Swaps in a minibinder against RNA 2',3'-cyclic phosphodiesterase

The target is RNA 2',3'-cyclic phosphodiesterase from Paracoccaceae, possibly one domain of it: MRAFLSLDLPEDLRDPLGAMIGGLRAGRAVPRENLHITLSFLGEQPEDRLQELHGALEPLRLPAPDLRIGGLDWFGPSKARVLAAIVAPVPELVRLHAEVDRRARKLGIRPERRPFRPHVTLVRFRRQMPPDAVAALHRFLAEPPLVRVPVLPATGVSLQASTLSPDGARYDALAAYPLF

The starting binder is: PRFLDNFRRLLKRMLPVLKRDPRAYRFAKREYRRAKRIKSPRAQRREMRKFVRRMHKYMRRNPELKRQLREAFR

In silico complex, binder last:
Amino acid sequence: MRAFLSLDLPEDLRDPLGAMIGGLRAGRAVPRENLHITLSFLGEQPEDRLQELHGALEPLRLPAPDLRIGGLDWFGPSKARVLAAIVAPVPELVRLHAEVDRRARKLGIRPERRPFRPHVTLVRFRRQMPPDAVAALHRFLAEPPLVRVPVLPATGVSLQASTLSPDGARYDALAAYPLF
Amino acid sequence: PRFLDNFRRLLKRMLPVLKRDPRAYRFAKREYRRAKRIKSPRAQRREMRKFVRRMHKYMRRNPELKRQLREAFR
């Protein structure tokens, strides 16, 4: 089962985040219901291992970090580029990431090892972009919409299972750990 | 299934705190009763996410409730 830990967005951030890519006619927009911040990518895990992780995360006792959304950035490996809203790595967010990562590692799960760069993926691009999509992206980046995104707290952590389909990734939250 | 226990335990921890806000308390009691009847694990998880989103809306309007929930979950 492919799994990840998400930091869940409050409802009132979803429309402002969508507005940040208004007018872009390239790539594949992440569905509103799928918008999230990835805290830890767990990869393929057996269900028994995910049950152990659930037991380790259920007693989680950390405050909900404020989500400070900055501008857009274009990044990712050449085969899986994304346009994302950058999230400020405020201390409470960094601590939450470190703590969930630590609990996963104690169970023998090996989350990816790279600097934590919190973001909300808004658009995914295929490996090969048609020339008109490249042109549309360049036009968009020259003058992106000015969108004010309110500062709101995250609502919780979710243990997510992901399934790839022709219509994109489909997520099923196996468990949630609310933050306040 | 063990994942379903998460939603029930969440509601049980929240109810004593929510009693101080009648609207939030009534909402939480309805969701708890509804969740007990849902047999589909996926449907229960959807109701849990809806509940959390609505509770955060109540918290924005009630700073004392937010503070008390933070203490109960510390």

Every structure and binding effect here is a computer model's best guess, and none has been measured.

1. The binder's Phe3 nestles among target Leu50, Gln51, His54, Leu174 and Ala175, Arg60 pairs with Asp12, and Lys66 has no lasting partner. Do Phe3 to Ile, Arg60 to Trp and Lys66 to Leu make predicted binding tighter, looser or the same? Far looser, with no reliable placement on the target. Losing the ring or the salt bridge could be responsible. The starting design remains the parent.

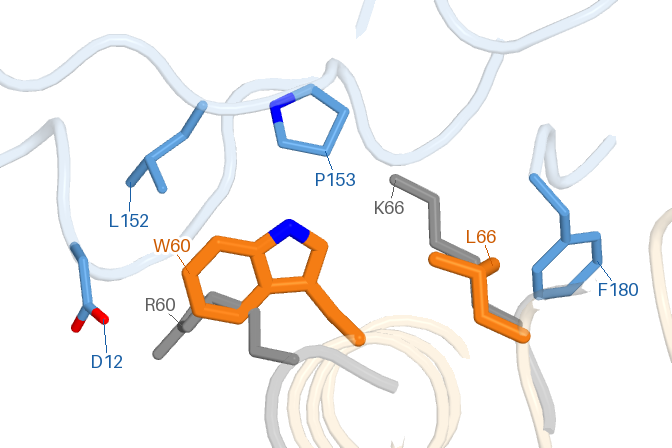
Arg60 to Trp and Lys66 to Leu with target Asp12, Leu152, Pro153 and Phe180; old side chains are gray, new ones orange and target residues blue. In every panel, a dashed line is a polar contact in that particular model; the text follows the consensus of the predictions, so the two can differ.

2. Arg42, in the binder's third helix, lies near target Arg170, another positive charge. What does Arg42 to Glu do to predicted binding? Nothing notable, and the parent stays. Glu42 sits near the target's negative Asp172, so one repulsion seems to replace another.

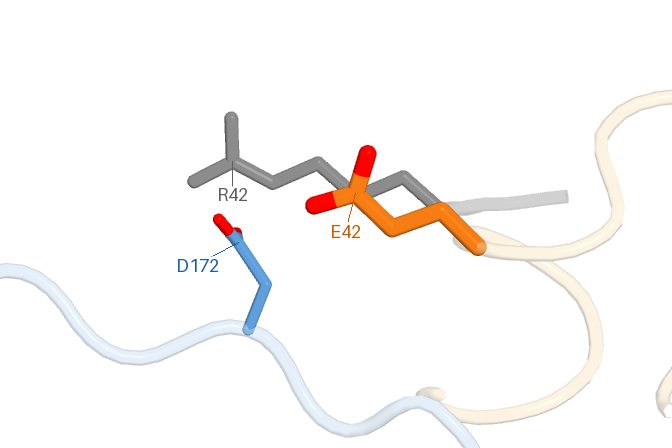
Arg42 to Glu with target Asp172.

3. Binder Asn6 touches target His54 and hydrogen-bonds to the Ala176 backbone, Arg49 rests against Ala173, and Arg70 holds Phe180 by ring and backbone. Is predicted binding lower or higher after Asn6 to Ile, Arg49 to Glu and Arg70 to Lys? Much lower, and the swaps are dropped. The model finds no dependable arrangement. Lost hydrogen bonds may contribute, but no swap can be singled out.

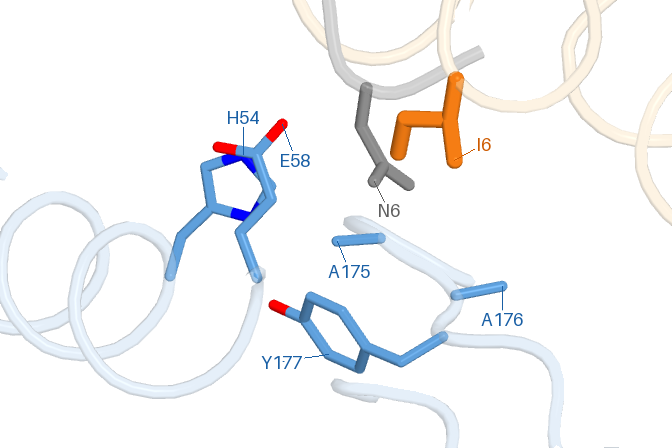
Asn6 to Ile with target His54, Glu58, Ala175, Ala176 and Tyr177.

4. Asp5, in the binder's opening loop, makes no consistent contact. Is the predicted verdict on Asp5 to Gly tighter, looser or unchanged? Tighter, and this variant becomes the parent. Gly5 only grazes target His54 and Glu58, but the binder shifts: Arg2 and Phe3 reach Glu47, while Asn6 leaves His54 and Ala176. Glycine may let the loop settle differently, and it removes a negative charge near Glu58.

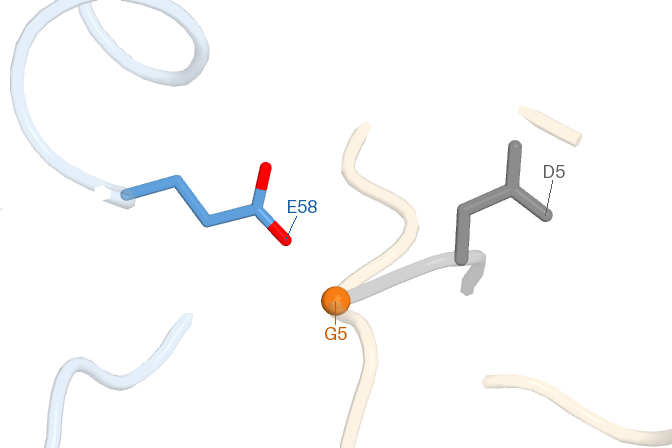
Asp5 to Gly with target Glu58.

5. In this parent, Arg53 of the third helix just brushes target Glu11. How does Arg53 to Lys affect modelled binding? It strengthens it, and the swap is carried forward. Lys53 has no regular partner, but binder Phe51 and His56 now meet target Phe180, and Asn6 meets Glu58, although Arg60 loses its salt bridge to Asp12. The gain looks indirect, perhaps from the helix settling toward Phe180.

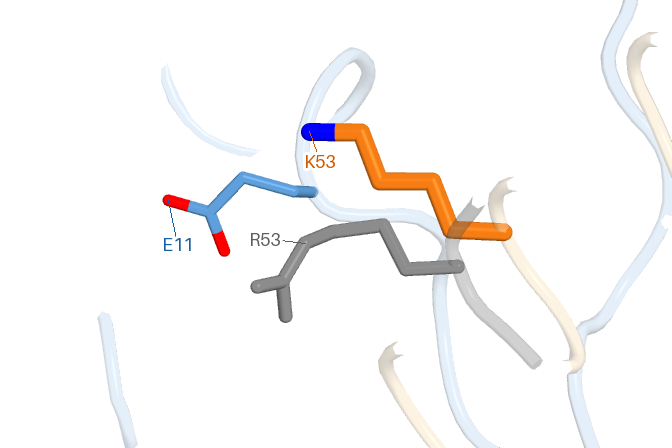
Arg53 to Lys with target Glu11.

6. Pro1, at the binder's tip, stays clear of the target. Is expected binding lower or higher after Pro1 to Met? Far lower, so proline stays. Met1 finds no partner either, and binder Phe3 loses its contact with Glu47 and its backbone hydrogen bond to Gln51. Proline's rigidity may help shape the loop, but the contacts do not explain so large a drop.

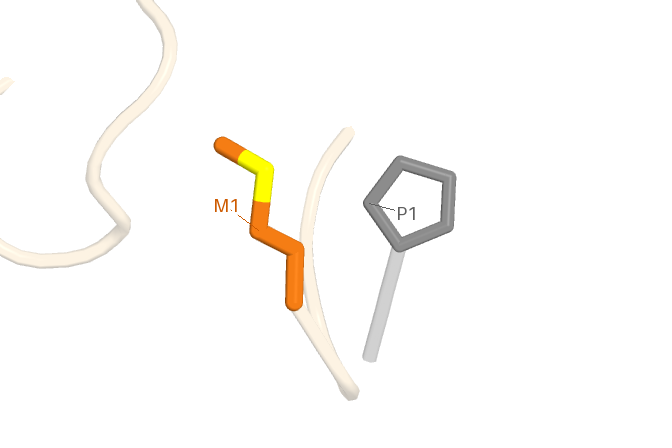
Pro1 to Met, with no target residue close enough to draw.

7. Binder Ile38 is in a loop off the interface, Met48 lies against target Ala176 and Pro178, and Phe73 against Arg61. Do Ile38 to Leu, Met48 to Leu and Phe73 to Tyr leave predicted binding tighter, looser or the same? Far looser, and the parent stands. No trustworthy complex emerges. Branched leucine might fit the target's strand less well than flexible methionine, though the swaps cannot be separated.

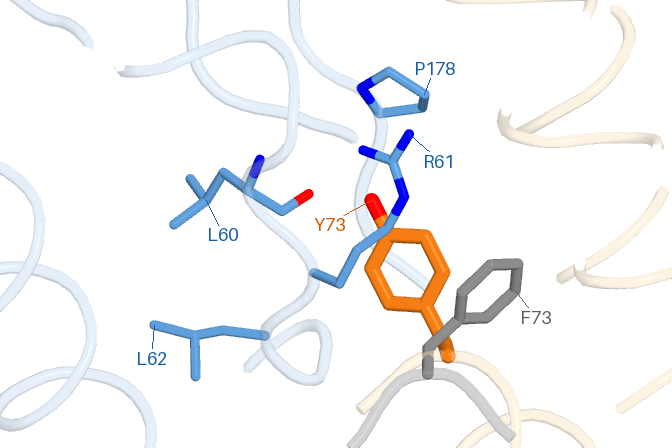
Phe73 to Tyr with target Leu60, Arg61, Leu62 and Pro178.

8. Met59, in the third helix, touches the target's last residue, Phe180. What does Met59 to Ile do to computed binding? It weakens it greatly, and methionine is kept. Ile59 still reaches the ring, but the distant binder residues Arg2 and Phe3 lose Glu47. Being hydrophobic is apparently not enough here; methionine's length and flexibility may also matter.

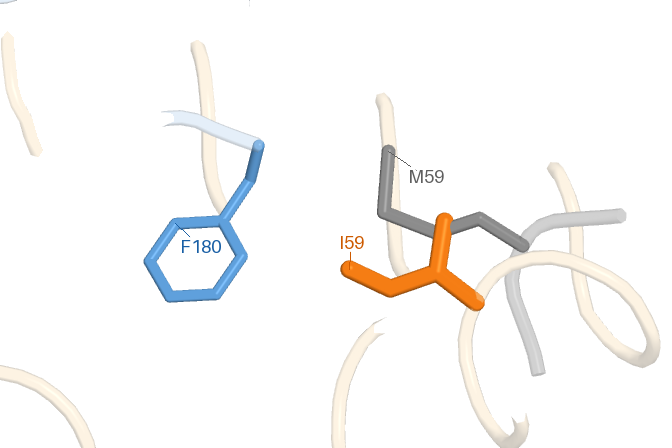
Met59 to Ile with target Phe180.

9. Binder Arg2 forms a salt bridge with target Glu47, Phe3 fills the patch around Leu50, His54 and Leu174, and His56 touches Pro153, Thr155 and Phe180 while bonding to the Leu179 backbone. Is predicted binding lower or higher after Arg2 to Gln, Phe3 to Asn and His56 to Phe? Much lower, so none is kept. The model cannot place this variant with any assurance, plausibly because it gives up a charge, a ring and a hydrogen-bonding side chain together.

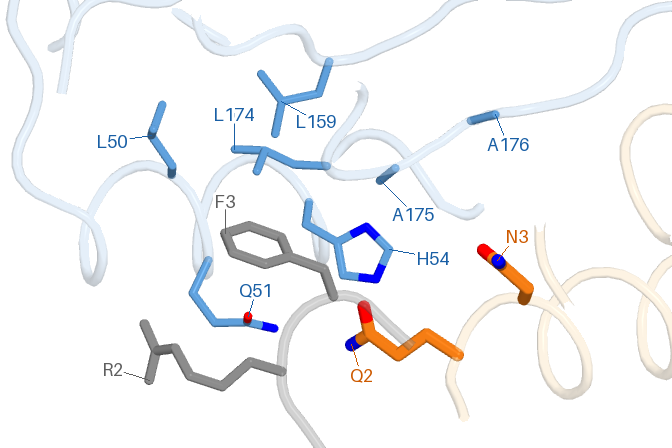
Arg2 to Gln and Phe3 to Asn with target Leu50, Gln51, His54, Leu159 and Leu174.

10. Phe73, in the binder's last helix, leans on target Arg61. Is binding predicted to be tighter, looser or the same with Phe73 to Glu? Far looser, with no convincing bound position, and the parent is retained. Glutamate could in principle pair with arginine, but this site seems to prefer a large, mostly nonpolar side chain.

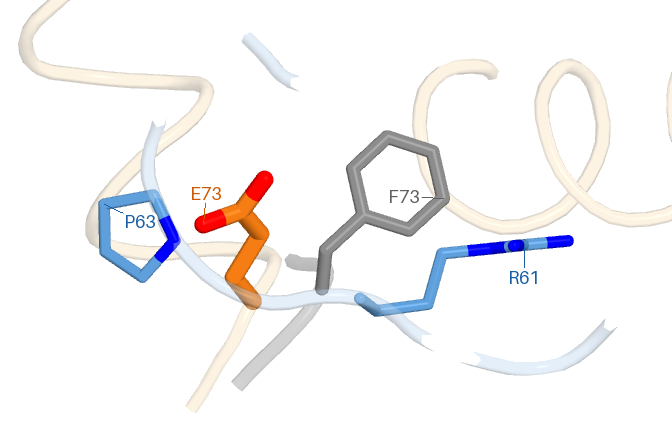
Phe73 to Glu with target Arg61 and Pro63.

11. Arg70, in the same helix, touches target Pro63, hydrogen-bonds to the backbones of Ala64 and Phe180, and pairs with Glu92. What does Arg70 to Phe do to predicted binding? It weakens it, so arginine stays. Phe70 lies against Leu62 and Pro63, but its ring can supply neither the hydrogen bonds nor the salt bridge, which probably accounts for the loss.

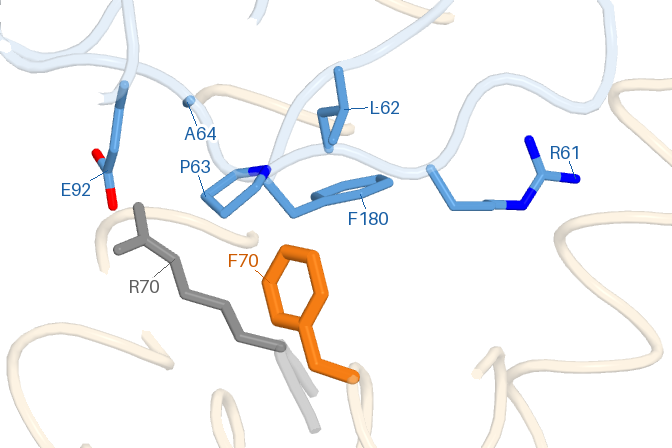
Arg70 to Phe with target Leu62, Pro63, Ala64, Glu92 and Phe180.

12. Met55, in the third helix, also contacts target Phe180. Is modelled binding lower or higher after Met55 to Leu? Far lower, and the swap is discarded. Leu55 keeps that contact, while binder Phe3 loses Glu47, Leu159 and its bond to Gln51. As at position 59, a branched side chain may alter how the helices sit, though the local contacts show no clear cause.

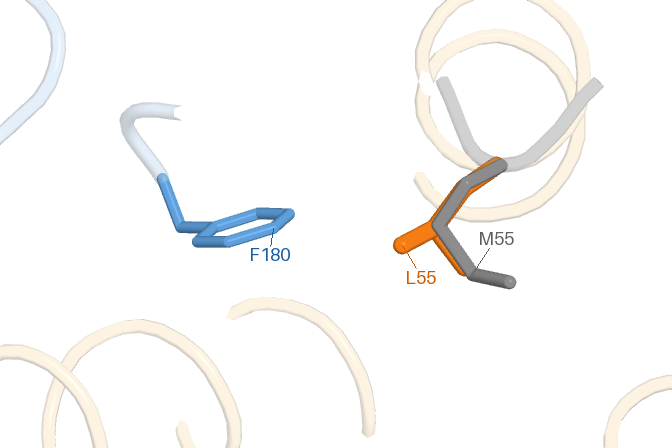
Met55 to Leu with target Phe180.

13. Phe51, a turn earlier in that helix, rests against target Phe180 too. Does Phe51 to Leu give tighter, looser or unchanged predicted binding? Far looser, so the parent holds. Leu51 no longer keeps contact with the target, and the binder shifts, with Arg2 and Phe3 leaving Glu47 and Asn6 returning to His54 and Ala176. The larger ring probably helps support the hydrophobic cluster around Phe180.

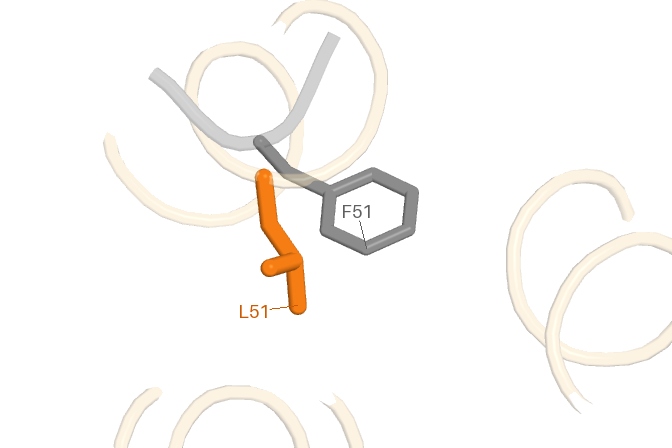
Phe51 to Leu, with no target residue close enough to draw.

14. Binder Phe3 spans the target's helix and strand around His54 and Leu174, Met59 touches Phe180, and Phe73 touches Arg61. What do Phe3 to Tyr, Met59 to Gln and Phe73 to Ile do to expected binding? They weaken it sharply and are set aside. Tyr3 contacts only Leu174 and Ala175, Gln59 scarcely reaches Phe180, and Ile73 stays on Arg61, adding a backbone hydrogen bond. Extra polarity at two hydrophobic contacts may be the trouble.

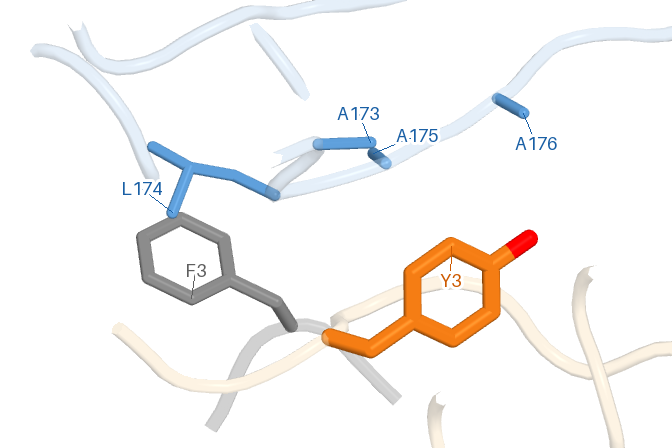
Phe3 to Tyr with target Ala173, Leu174, Ala175 and Ala176.

15. Binder Arg2 pairs with target Glu47, Asn6 hydrogen-bonds to Glu58, and Phe73 lies against Arg61. Is predicted binding lower or higher after Arg2 to Tyr, Asn6 to Glu and Phe73 to Tyr? Much lower, leaving the parent in place. The model settles on no credible complex. Removing a positive charge near Glu47 and adding a negative one near Glu58 would both suit this acidic helix poorly.

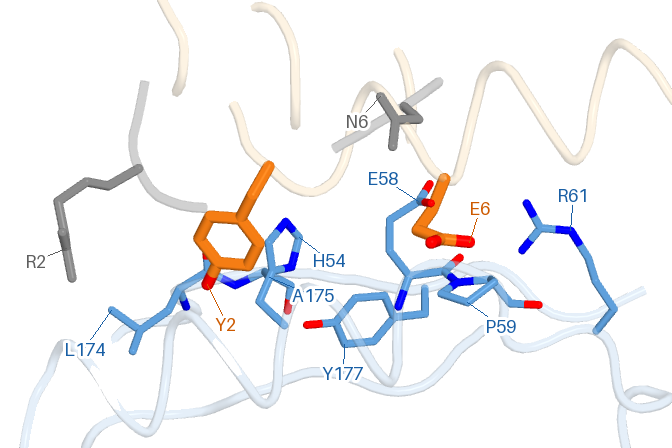
Arg2 to Tyr and Asn6 to Glu with target His54, Glu58, Arg61, Leu174 and Tyr177.

16. Arg49 and Lys53, in the third helix, have no stable partners, and Phe73 touches target Arg61. Is the predicted verdict on Arg49 to Asn, Lys53 to Glu and Phe73 to Tyr tighter, looser or the same? Tighter, and all three enter the parent. Asn49 hydrogen-bonds to target Asp8 and Thr155. Glu53 bonds to the backbones of Glu11 and Asp12, despite the like charge nearby. Tyr73 bonds to Arg61 and extends to Pro178 and Phe180. These additions probably act together, and tyrosine alone cannot be credited, since it also appears in two much weaker variants. Binder Phe3 loses its bond to Gln51 here too, so that bond seems dispensable.

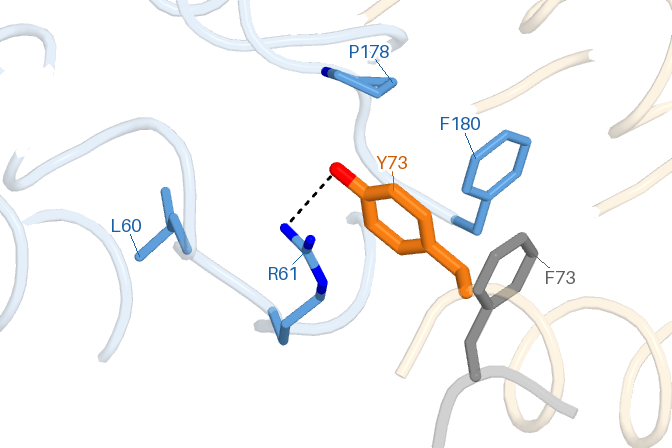
Phe73 to Tyr with target Leu60, Arg61, Pro178 and Phe180.

17. Binder Phe3 occupies the patch by target His54 and Leu174, Asn6 touches Glu58, and Met48 lies along Ala176, Tyr177 and Pro178. What do Phe3 to Gly, Asn6 to Ile and Met48 to Leu do to predicted binding? They weaken it, and the parent is kept. Gly3 loses hold of the target, Ile6 meets Pro178, and Leu48 only skims Ala176. Reduced hydrophobic contact at positions 3 and 48 is a likely cause.

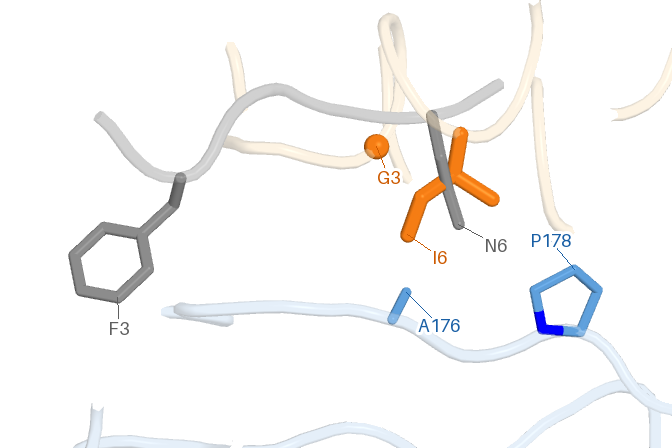
Phe3 to Gly and Asn6 to Ile with target Ala176 and Pro178.

The best design overall is variant 16, carrying Gly5, Asn49, Glu53 and Tyr73. It is predicted to bind far better than the start, with a confidently modelled interface.

Its sequence is: PRFLGNFRRLLKRMLPVLKRDPRAYRFAKREYRRAKRIKSPRAQRREMNKFVERMHKYMRRNPELKRQLREAYR

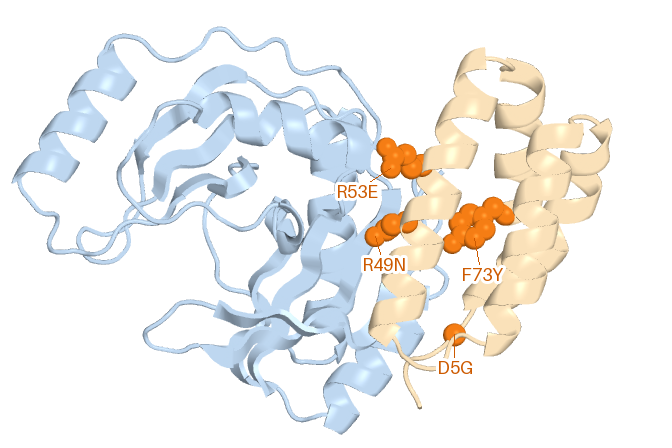
The whole final complex, with the target pale blue, the binder pale orange and side chains that differ from the start as orange spheres.

The predictions favor a hydrophobic cradle for target Pro178 and Phe180, built from binder Leu10, Met14, Met48, Val52, Met55 and Met59, with an aromatic ring at 73 and Phe51 retained. They also favor phenylalanine at 3, between target Leu50, His54 and Leu174, although it was replaced only alongside other swaps. Pro1 and Gly5 suit the loop around it.

Around these patches, the favored binder side chains are hydrogen-bonders: Arg45 and Asn49 toward target Asp8, Glu53 toward the backbone of Glu11 and Asp12, and His56 and Arg70 toward the backbone at the target's end. Arg9 and Lys57 supply salt bridges to Glu58 and Asp12.

The predictions argue against branched replacements for Met55 and Met59, leucine at 51, phenylalanine at 70 and glutamate at 73. Neither keeping a side chain hydrophobic nor matching a nearby charge is enough to ensure a good modelled fit.